Q: The target is a bacterial DUF507 domain-containing protein, or possibly one domain of it: MKIKPEQVDRLADQLWRAYRAKELIVLKADAAKVRAKIGEIVTRNFQEEEAIEEEARRMLASHAGEVKQAGEADPYKMFLLIKQKLAQKKGFVL

The starting binder is a nanobody, with both chains numbered sequentially rather than by an antibody scheme: EVQLLESGGGEVQPGGSLRLSCAASGFTDGNLAMSWYRQAPGKQREWVSVIQDEGKIKYAESVKGRFTISRDNAKNTLYLQMSSLRAEDTAVYYCAKLEVVDTGGIKRIKTYWGQGTLVTVKP

This is the structural model for those sequences.
């Protein structure tokens, strides 16, 4: 999923407000810098998931013969399995 | 070093039963599916059954209702329970494992094969 900058900003603002309202963070730095850091983290997370999905699609396309030999004809189910294994090998939580 | 080792083949009368085993060792956490294939003399290798990592099972039409695939994750062992065996089931049966592998940072899908175990259904 490709996320737009304005969606990242909106999500970061919602996370910021929720953490502050629930007293889940104690500010040790300028509030604007903390909020910007939240946006960077959100952006990086979506970018990493997009990369995993693209790798899974590429692997499915380049290994179609091996996938077909496994007896699975549903490419979406195989895509999900490959994505899950790639995330596991990278330590990424889906 | 990865290894697939089949066992349980032999001779059986028509209508008989056999249980094949495939012990997997040396694999990392990359399993997509494990399968049974067979190859009769003079024929191409054909798919028999698969169990996917999430547990979905499929069978070739020619073996539905007669063969049962299962897996023991604690023992890393795949099974094929064969019942109501027929002459046309005579073949070398192979275990196969479809894996996501990482070689020097490059991720690939690879199929590993066992050496096979012979099943003979006597006339």
């Amino acid at each position: 999923m490709k996320i737009k900058p304005e969606q990242v900003d909106r999500l970061a603002d919602q996370l910021w407000r929720a953490y502050r309202a629930k007293e889940l963070i104690v500010l040790k730095a300028d509030a604007a810098k903390v909020r910007a850091k939240i946006g960077e983290i959100v952006t990086r997370n979506f970018q990493e998931e997009e990369a995993i999905e693209e790798e899974a699609r590429r692997m499915l396309a380049s290994h179609a013969g091996e996938v077909k030999q496994a007896g699975e004809a549903d490419p979406y189910k195989m895509f999900l399995l490959i994505k899950q294994k790639l995330a596991q090998k990278k330590g990424f939580v889906l | 070093e990865v290894q697939l080792l089949e066992s349980g083949g032999g001779e059986v009368q028509p209508g008989g039963s056999l249980r094949l085993s495939c012990a997997a060792s040396g694999f990392t956490d990359g399993n997509l599916a494990m399968s049974w294939y067979r190859q009769a003399p003079g024929k191409q290798r054909e798919w028999v059954s698969v169990i996917q990592d999430e547990g979905k099972i499929k069978y070739a039409e020619s073996v539905k209702g007669r063969f049962t695939i299962s897996r023991d994750n604690a023992k890393n062992t795949l099974y094929l329970q064969m019942s109501s065996l027929r002459a046309e089931d005579t073949a070398v049966y192979y275990c196969a494992k479809l894996e996501v592998v990482d070689t020097g940072g490059i991720k690939r899908i690879k199929t590993y094969w066992g050496q096979g175990t012979l099943v003979t259904v006597k006339p």

A: All structures here are models, so every effect on binding is a prediction, not a measurement.

Q: What does K107Y do in the binder's CDR3?

A: The lysine lies against the target's M59, L86 and K90. With tyrosine, predicted affinity is much higher, and this variant becomes the working design. Y107 keeps those contacts and adds target K89. Its ring probably covers the nonpolar parts of these helical side chains better, and the swap also removes a positive charge beside the target's lysines.

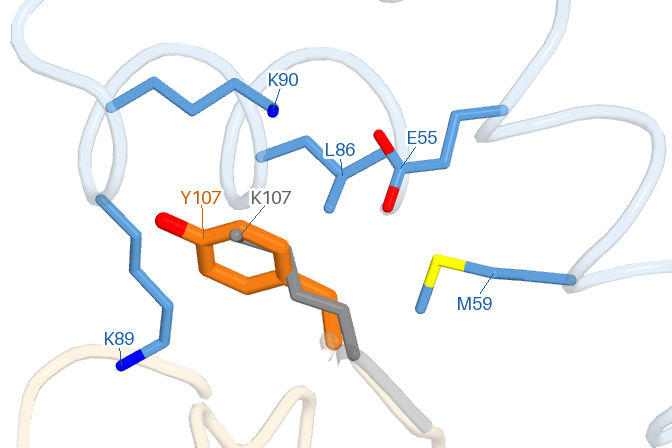
K107Y beside target E55, M59, L86, K89 and K90, with the old side chain gray, the new one orange and target residues blue. Here and below, any dashes link polar atoms that lie close in one sampled model; the discussion ignores those that don't recur across predictions.

Q: With Y107 in place, how about Q52Y in CDR2?

A: The glutamine hydrogen-bonds to the backbone of target A70 and rests against A73 and M78. Computed binding is essentially unchanged, so Q52 stays. The tyrosine bonds to the target's E72 backbone and touches M78 and L81, while binder D29 shifts its salt bridge from K85 to K89. This looks like an even trade of contacts.

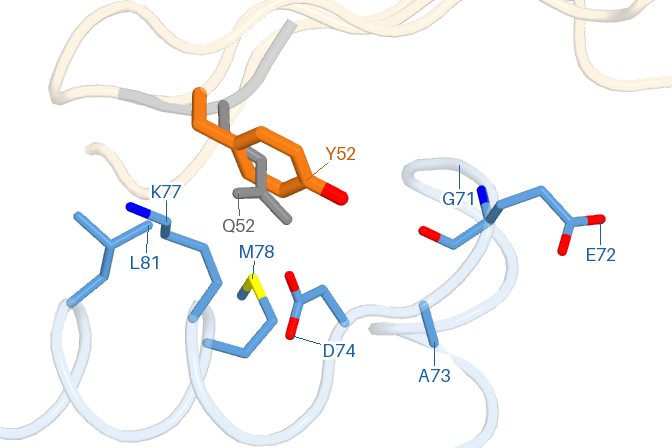
Q52Y with target residues including E72, A73, M78 and L81.

Q: And its neighbor, with D53S?

A: The aspartate forms a salt bridge with target K85 and touches L81. The swap is computed to be unfavorable. Serine only grazes L81 and has no charge to offer K85, which likely explains the loss.

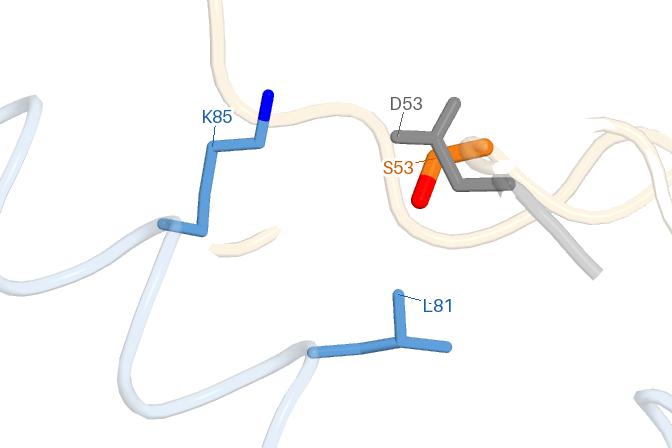
D53S next to target L81 and K85.

Q: What happens with D29Y/Q52P/R108N, one swap in each CDR?

A: Binder D29 pairs with target K85, Q52 meets A70, A73 and M78, and R108 just brushes M59 and H63. Computed binding goes down. N108 settles against target H63, but Y29 only skims K85 and Q88, and P52 makes no lasting contact. The lost salt bridge or proline's backbone constraint could be responsible, though the effects can't be separated.

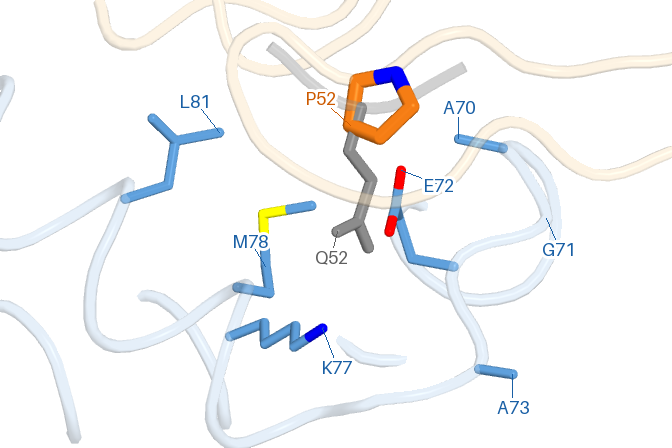
Q52P with target residues including A70, A73 and M78.

Q: How does D29S/G30I/I109L fare?

A: In CDR1, D29 has its salt bridge to target K85, and G30 lightly touches K85 and K89. In CDR3, I109 sits against target M59, H63 and I82, with a backbone hydrogen bond to H63. Predicted affinity is far lower. The binder can't be placed reliably on the target, so there are no new contacts to interpret. A branched side chain in place of glycine might distort CDR1, but any of the swaps could contribute.

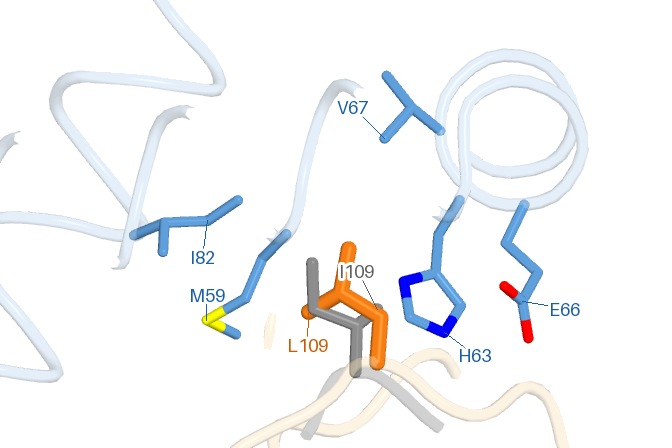
I109L with target M59, H63, E66, V67 and I82.

Q: What about K56N in CDR2?

A: The lysine leans on A73 in a target loop. Predicted affinity stays about level, and the working design keeps K56. Asparagine makes only glancing contact with target A73, D74 and K77, suggesting that the lysine adds little in this setting.

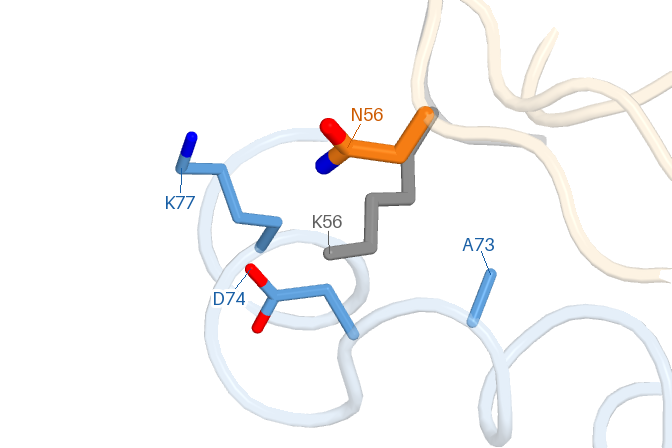
K56N near target A73, D74 and K77.

Q: What does I109T do?

A: The isoleucine spans target M59, H63 and I82. With threonine, computed binding goes down. T109 still touches H63 but loses M59, I82 and the backbone hydrogen bond. A smaller, more polar side chain seems a poor match for this largely hydrophobic patch.

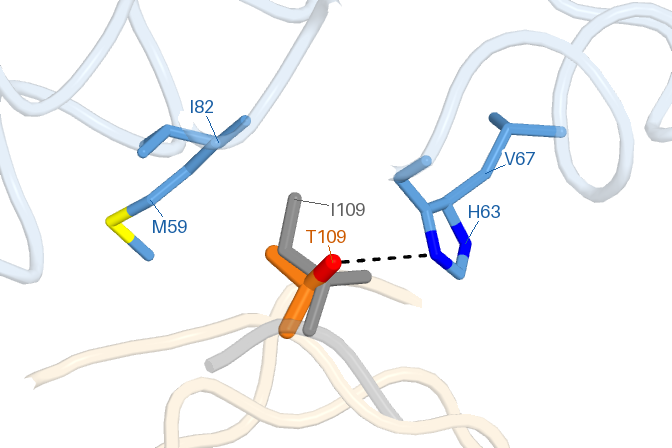
I109T among target M59, H63, V67 and I82.

Q: And E54D in CDR2?

A: The glutamate makes a salt bridge with target K77 and lies against L81. This swap is computed to be favorable, and D54 joins Y107 in the working design. The aspartate sits against both K77 and L81, with no new partner to explain the gain. Perhaps the shorter side chain holds a negative charge near the lysine with less flexibility to lose.

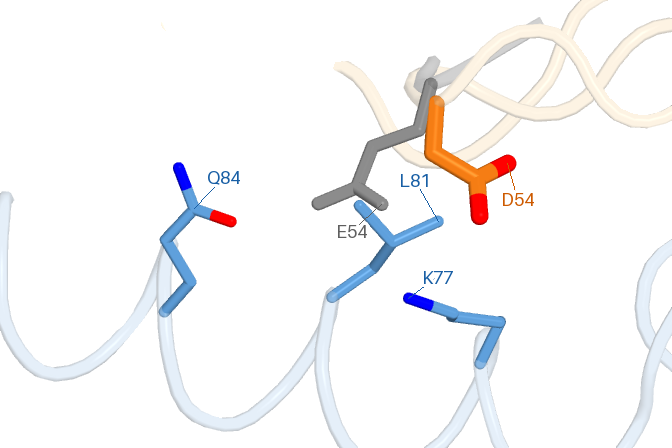
E54D beside target K77, L81 and Q84.

Q: On that background, what does K56Q do?

A: Binder K56 now rests on target D74. Predicted affinity is lower with glutamine, which leaves D74 and only brushes K77. Losing a positive charge near the aspartate may matter here, although asparagine is tolerated in the E54 background, so any such effect depends on context.

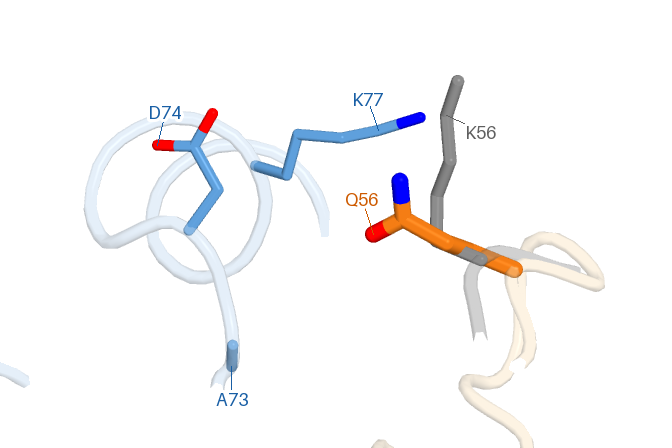
K56Q with target A73, D74 and K77.

Q: How about I57L, also in CDR2?

A: The isoleucine has only slight contact with target A73. Computed binding goes down. Leucine finds no consistent partner, and the neighboring binder K58 loses its salt bridge with target E72. The effect may be indirect, with the altered branching shifting this stretch of the binder.

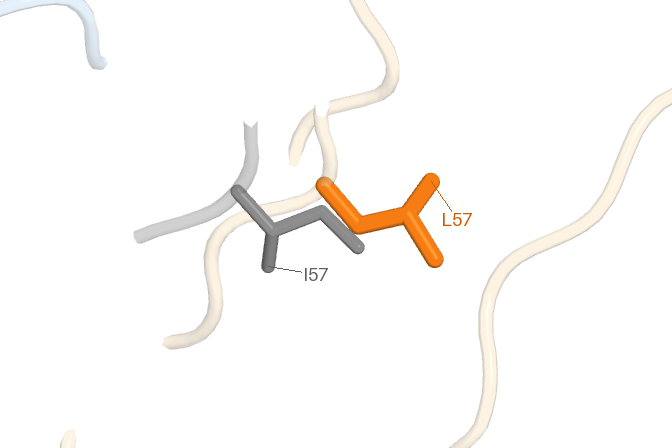
I57L, with no target residue close enough to be drawn.

Q: What if position 56 takes arginine, K56R?

A: The starting contact is again the lysine against target D74. Arginine is computed to be unfavorable. It lies against target K77, bringing like charges together, and binder Q52 loses its hold on A73 and the D74 backbone. Repulsion is a plausible cause, and keeping the positive charge is evidently not enough.

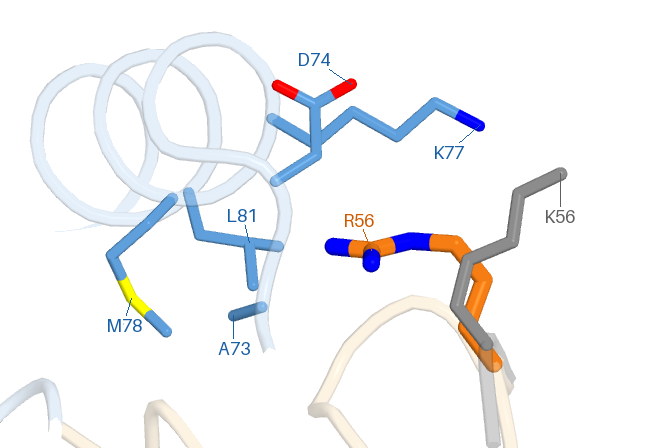
K56R with target residues including A73, D74 and K77.

Q: What does L32V do in CDR1?

A: The leucine nestles against the target's M78, L81 and I82, a hydrophobic helix face. Computed binding goes down sharply. Valine retains L81 and I82 but no longer reaches M78, and binder V50 and Q52 lose contact with target A70 and A73, respectively. Leucine's extra length probably fills this space and helps seat the surrounding residues.

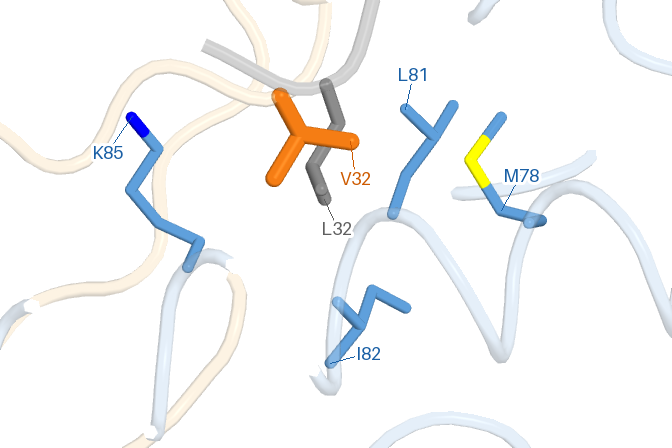
L32V against target M78, L81, I82 and K85.

Q: And V101Y in CDR3?

A: The valine only grazes target K89. With tyrosine, predicted affinity is lower. The ring makes no stable contact, while binder Q52 loses its contacts with target A73, D74 and M78. The added bulk may shift how the binder sits, but the local contacts don't explain the result.

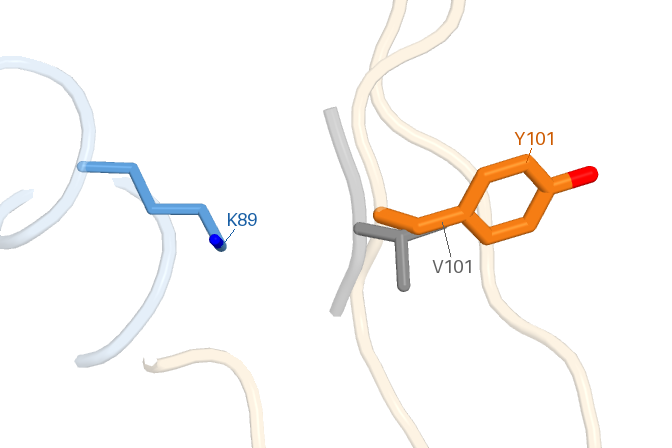
V101Y near target K89.

Q: What comes of S35F/Q52Y/K56Q?

A: S35, in CDR1, has no regular target contact. Binder Q52 touches target A73, D74 and M78 and bonds to the D74 backbone, and K56 also rests on D74. Computed binding goes up, and all three swaps enter the working design.

F35 reaches target Q69 and A70, Y52 lies across K77, M78 and L81, and Q56 hydrogen-bonds to K77. The binder's framework residues Y37 and W47 gain hydrogen bonds to the Q69 and A70 backbones, respectively. Alone, on earlier backgrounds, Q52Y is neutral and K56Q is computed to be unfavorable, so either F35 outweighs them or the swaps work together.

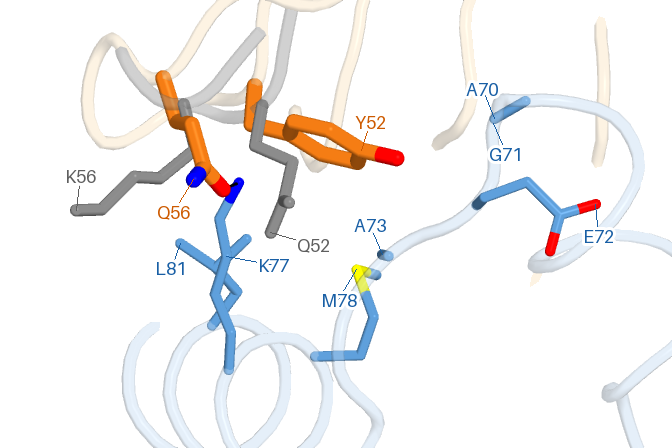
Q52Y and K56Q with target residues including A73, K77, M78 and L81.

Q: From there, how does G30Y/Y52H/I109N do?

A: Binder G30 skims target K85 and K89, Y52 covers K77, M78 and L81, and I109 holds M59, H63 and I82. The combination is computed to be strongly unfavorable, and no trustworthy bound arrangement emerges. Polar asparagine at 109 may cost what threonine does, and replacing G30 again accompanies a large loss, but no single swap can be blamed.

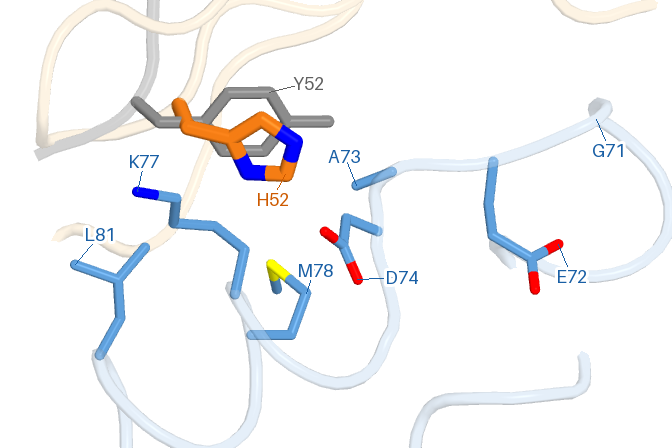
Y52H with target residues including K77, M78 and L81.

Q: What about V50L/V100A/R108Q?

A: V50 in CDR2 touches target A70. In CDR3, V100 fits against target M59, K85 and K89, while R108 brushes M59 and H63. Predicted affinity is lower for this variant. L50 leaves A70 for faint contact with E72 and A73, A100 scarcely reaches M59, and Q108 stays peripheral. Binder W47 also loses its bond to A70. Poorer packing at 50 and 100 is a likely cause, though neither swap appears alone.

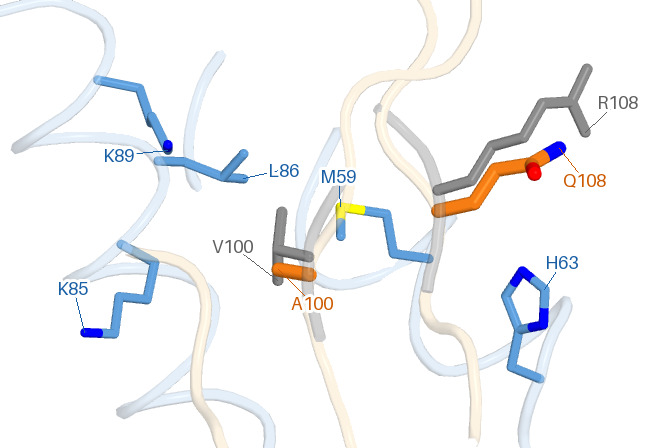
V100A and R108Q with target M59, H63, K85, L86 and K89.

Q: What if F35S puts the serine back?

A: The phenylalanine lies on target Q69 and A70. Without it, computed binding goes down, so F35 stays. Serine hardly reaches A70, binder W47 loses its bond to that residue's backbone, and framework W113 comes off target Q69. This isolates a contribution from F35, whose ring probably fills a gap and steadies the nearby framework contacts.

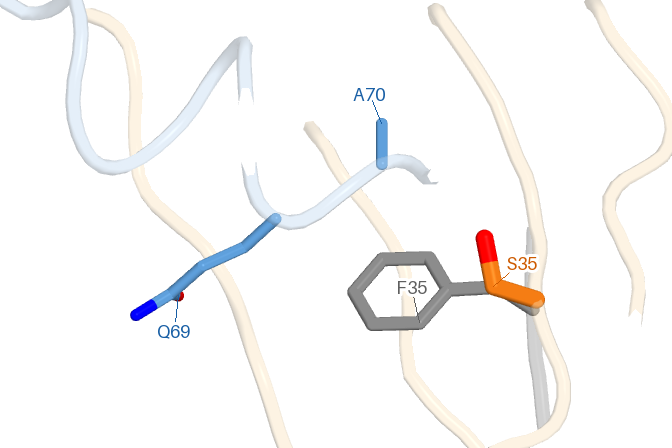
F35S beside target Q69 and A70.

Q: How does N31S/V100I/I109L fare?

A: N31 in CDR1 lightly touches target K85. Binder V100 meets M59, K85 and K89, and I109 meets M59, H63 and I82. Together the swaps are computed to be unfavorable. S31 remains marginal, I100 adds target I82, and L109 adds L60 but loses the backbone bond to H63. Binder Y37 and W47 lose their bonds to the target backbone too, although T111 gains one to H63. The reshaped side chains may nudge the binder out of its earlier fit, but their separate roles are unresolved.

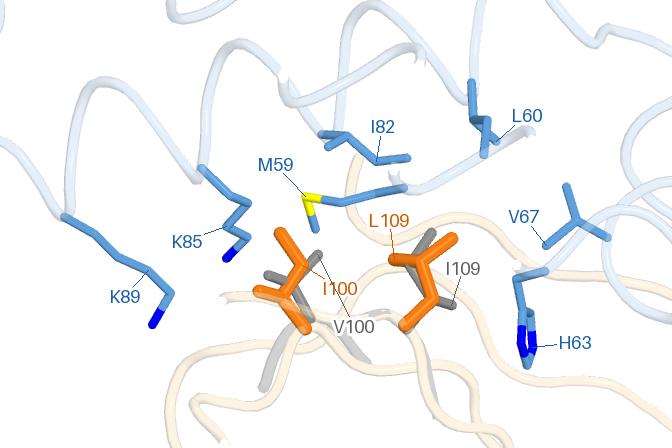
I109L and V100I with target residues including M59, L60, H63 and I82.

Q: Which design comes out best overall?

A: The one carrying S35F/Q52Y/E54D/K56Q/K107Y. Its predicted affinity is much higher than the starting binder's, and its interface is modeled with moderate confidence.

Its sequence is: EVQLLESGGGEVQPGGSLRLSCAASGFTDGNLAMFWYRQAPGKQREWVSVIYDDGQIKYAESVKGRFTISRDNAKNTLYLQMSSLRAEDTAVYYCAKLEVVDTGGIYRIKTYWGQGTLVTVKP

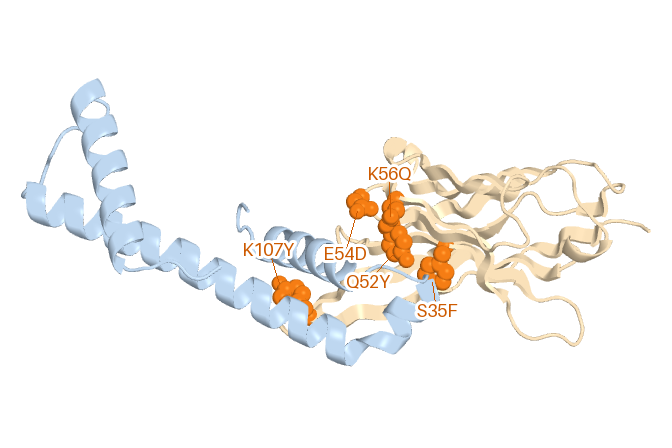
The whole final complex, with the target pale blue, the binder pale orange and side chains that differ from the start as orange spheres.

Q: What does this target want from a binder?

A: The predictions favor well-fitted nonpolar side chains against its helices. That means tyrosine at binder position 107 over target M59, L86, K89 and K90, leucine at 32 on M78, L81 and I82, isoleucine at 109 on M59, H63 and I82, and phenylalanine at 35 on Q69 and A70. Next to that packing, they favor aspartates at binder positions 53 and 54, which pair with target K85 and K77 in the final model. Binder Y52 and Q56 fit alongside F35 but show no benefit alone, and the case for keeping G30, V50 and V100 rests only on combined swaps.

The predictions disfavor shortening the binder's L32 or F35, making 109 small and polar, removing the charge at 53, and placing arginine at 56 beside target K77. They also favor keeping binder I57 and V101, where the swaps tried lower computed binding even though those residues hardly touch the target.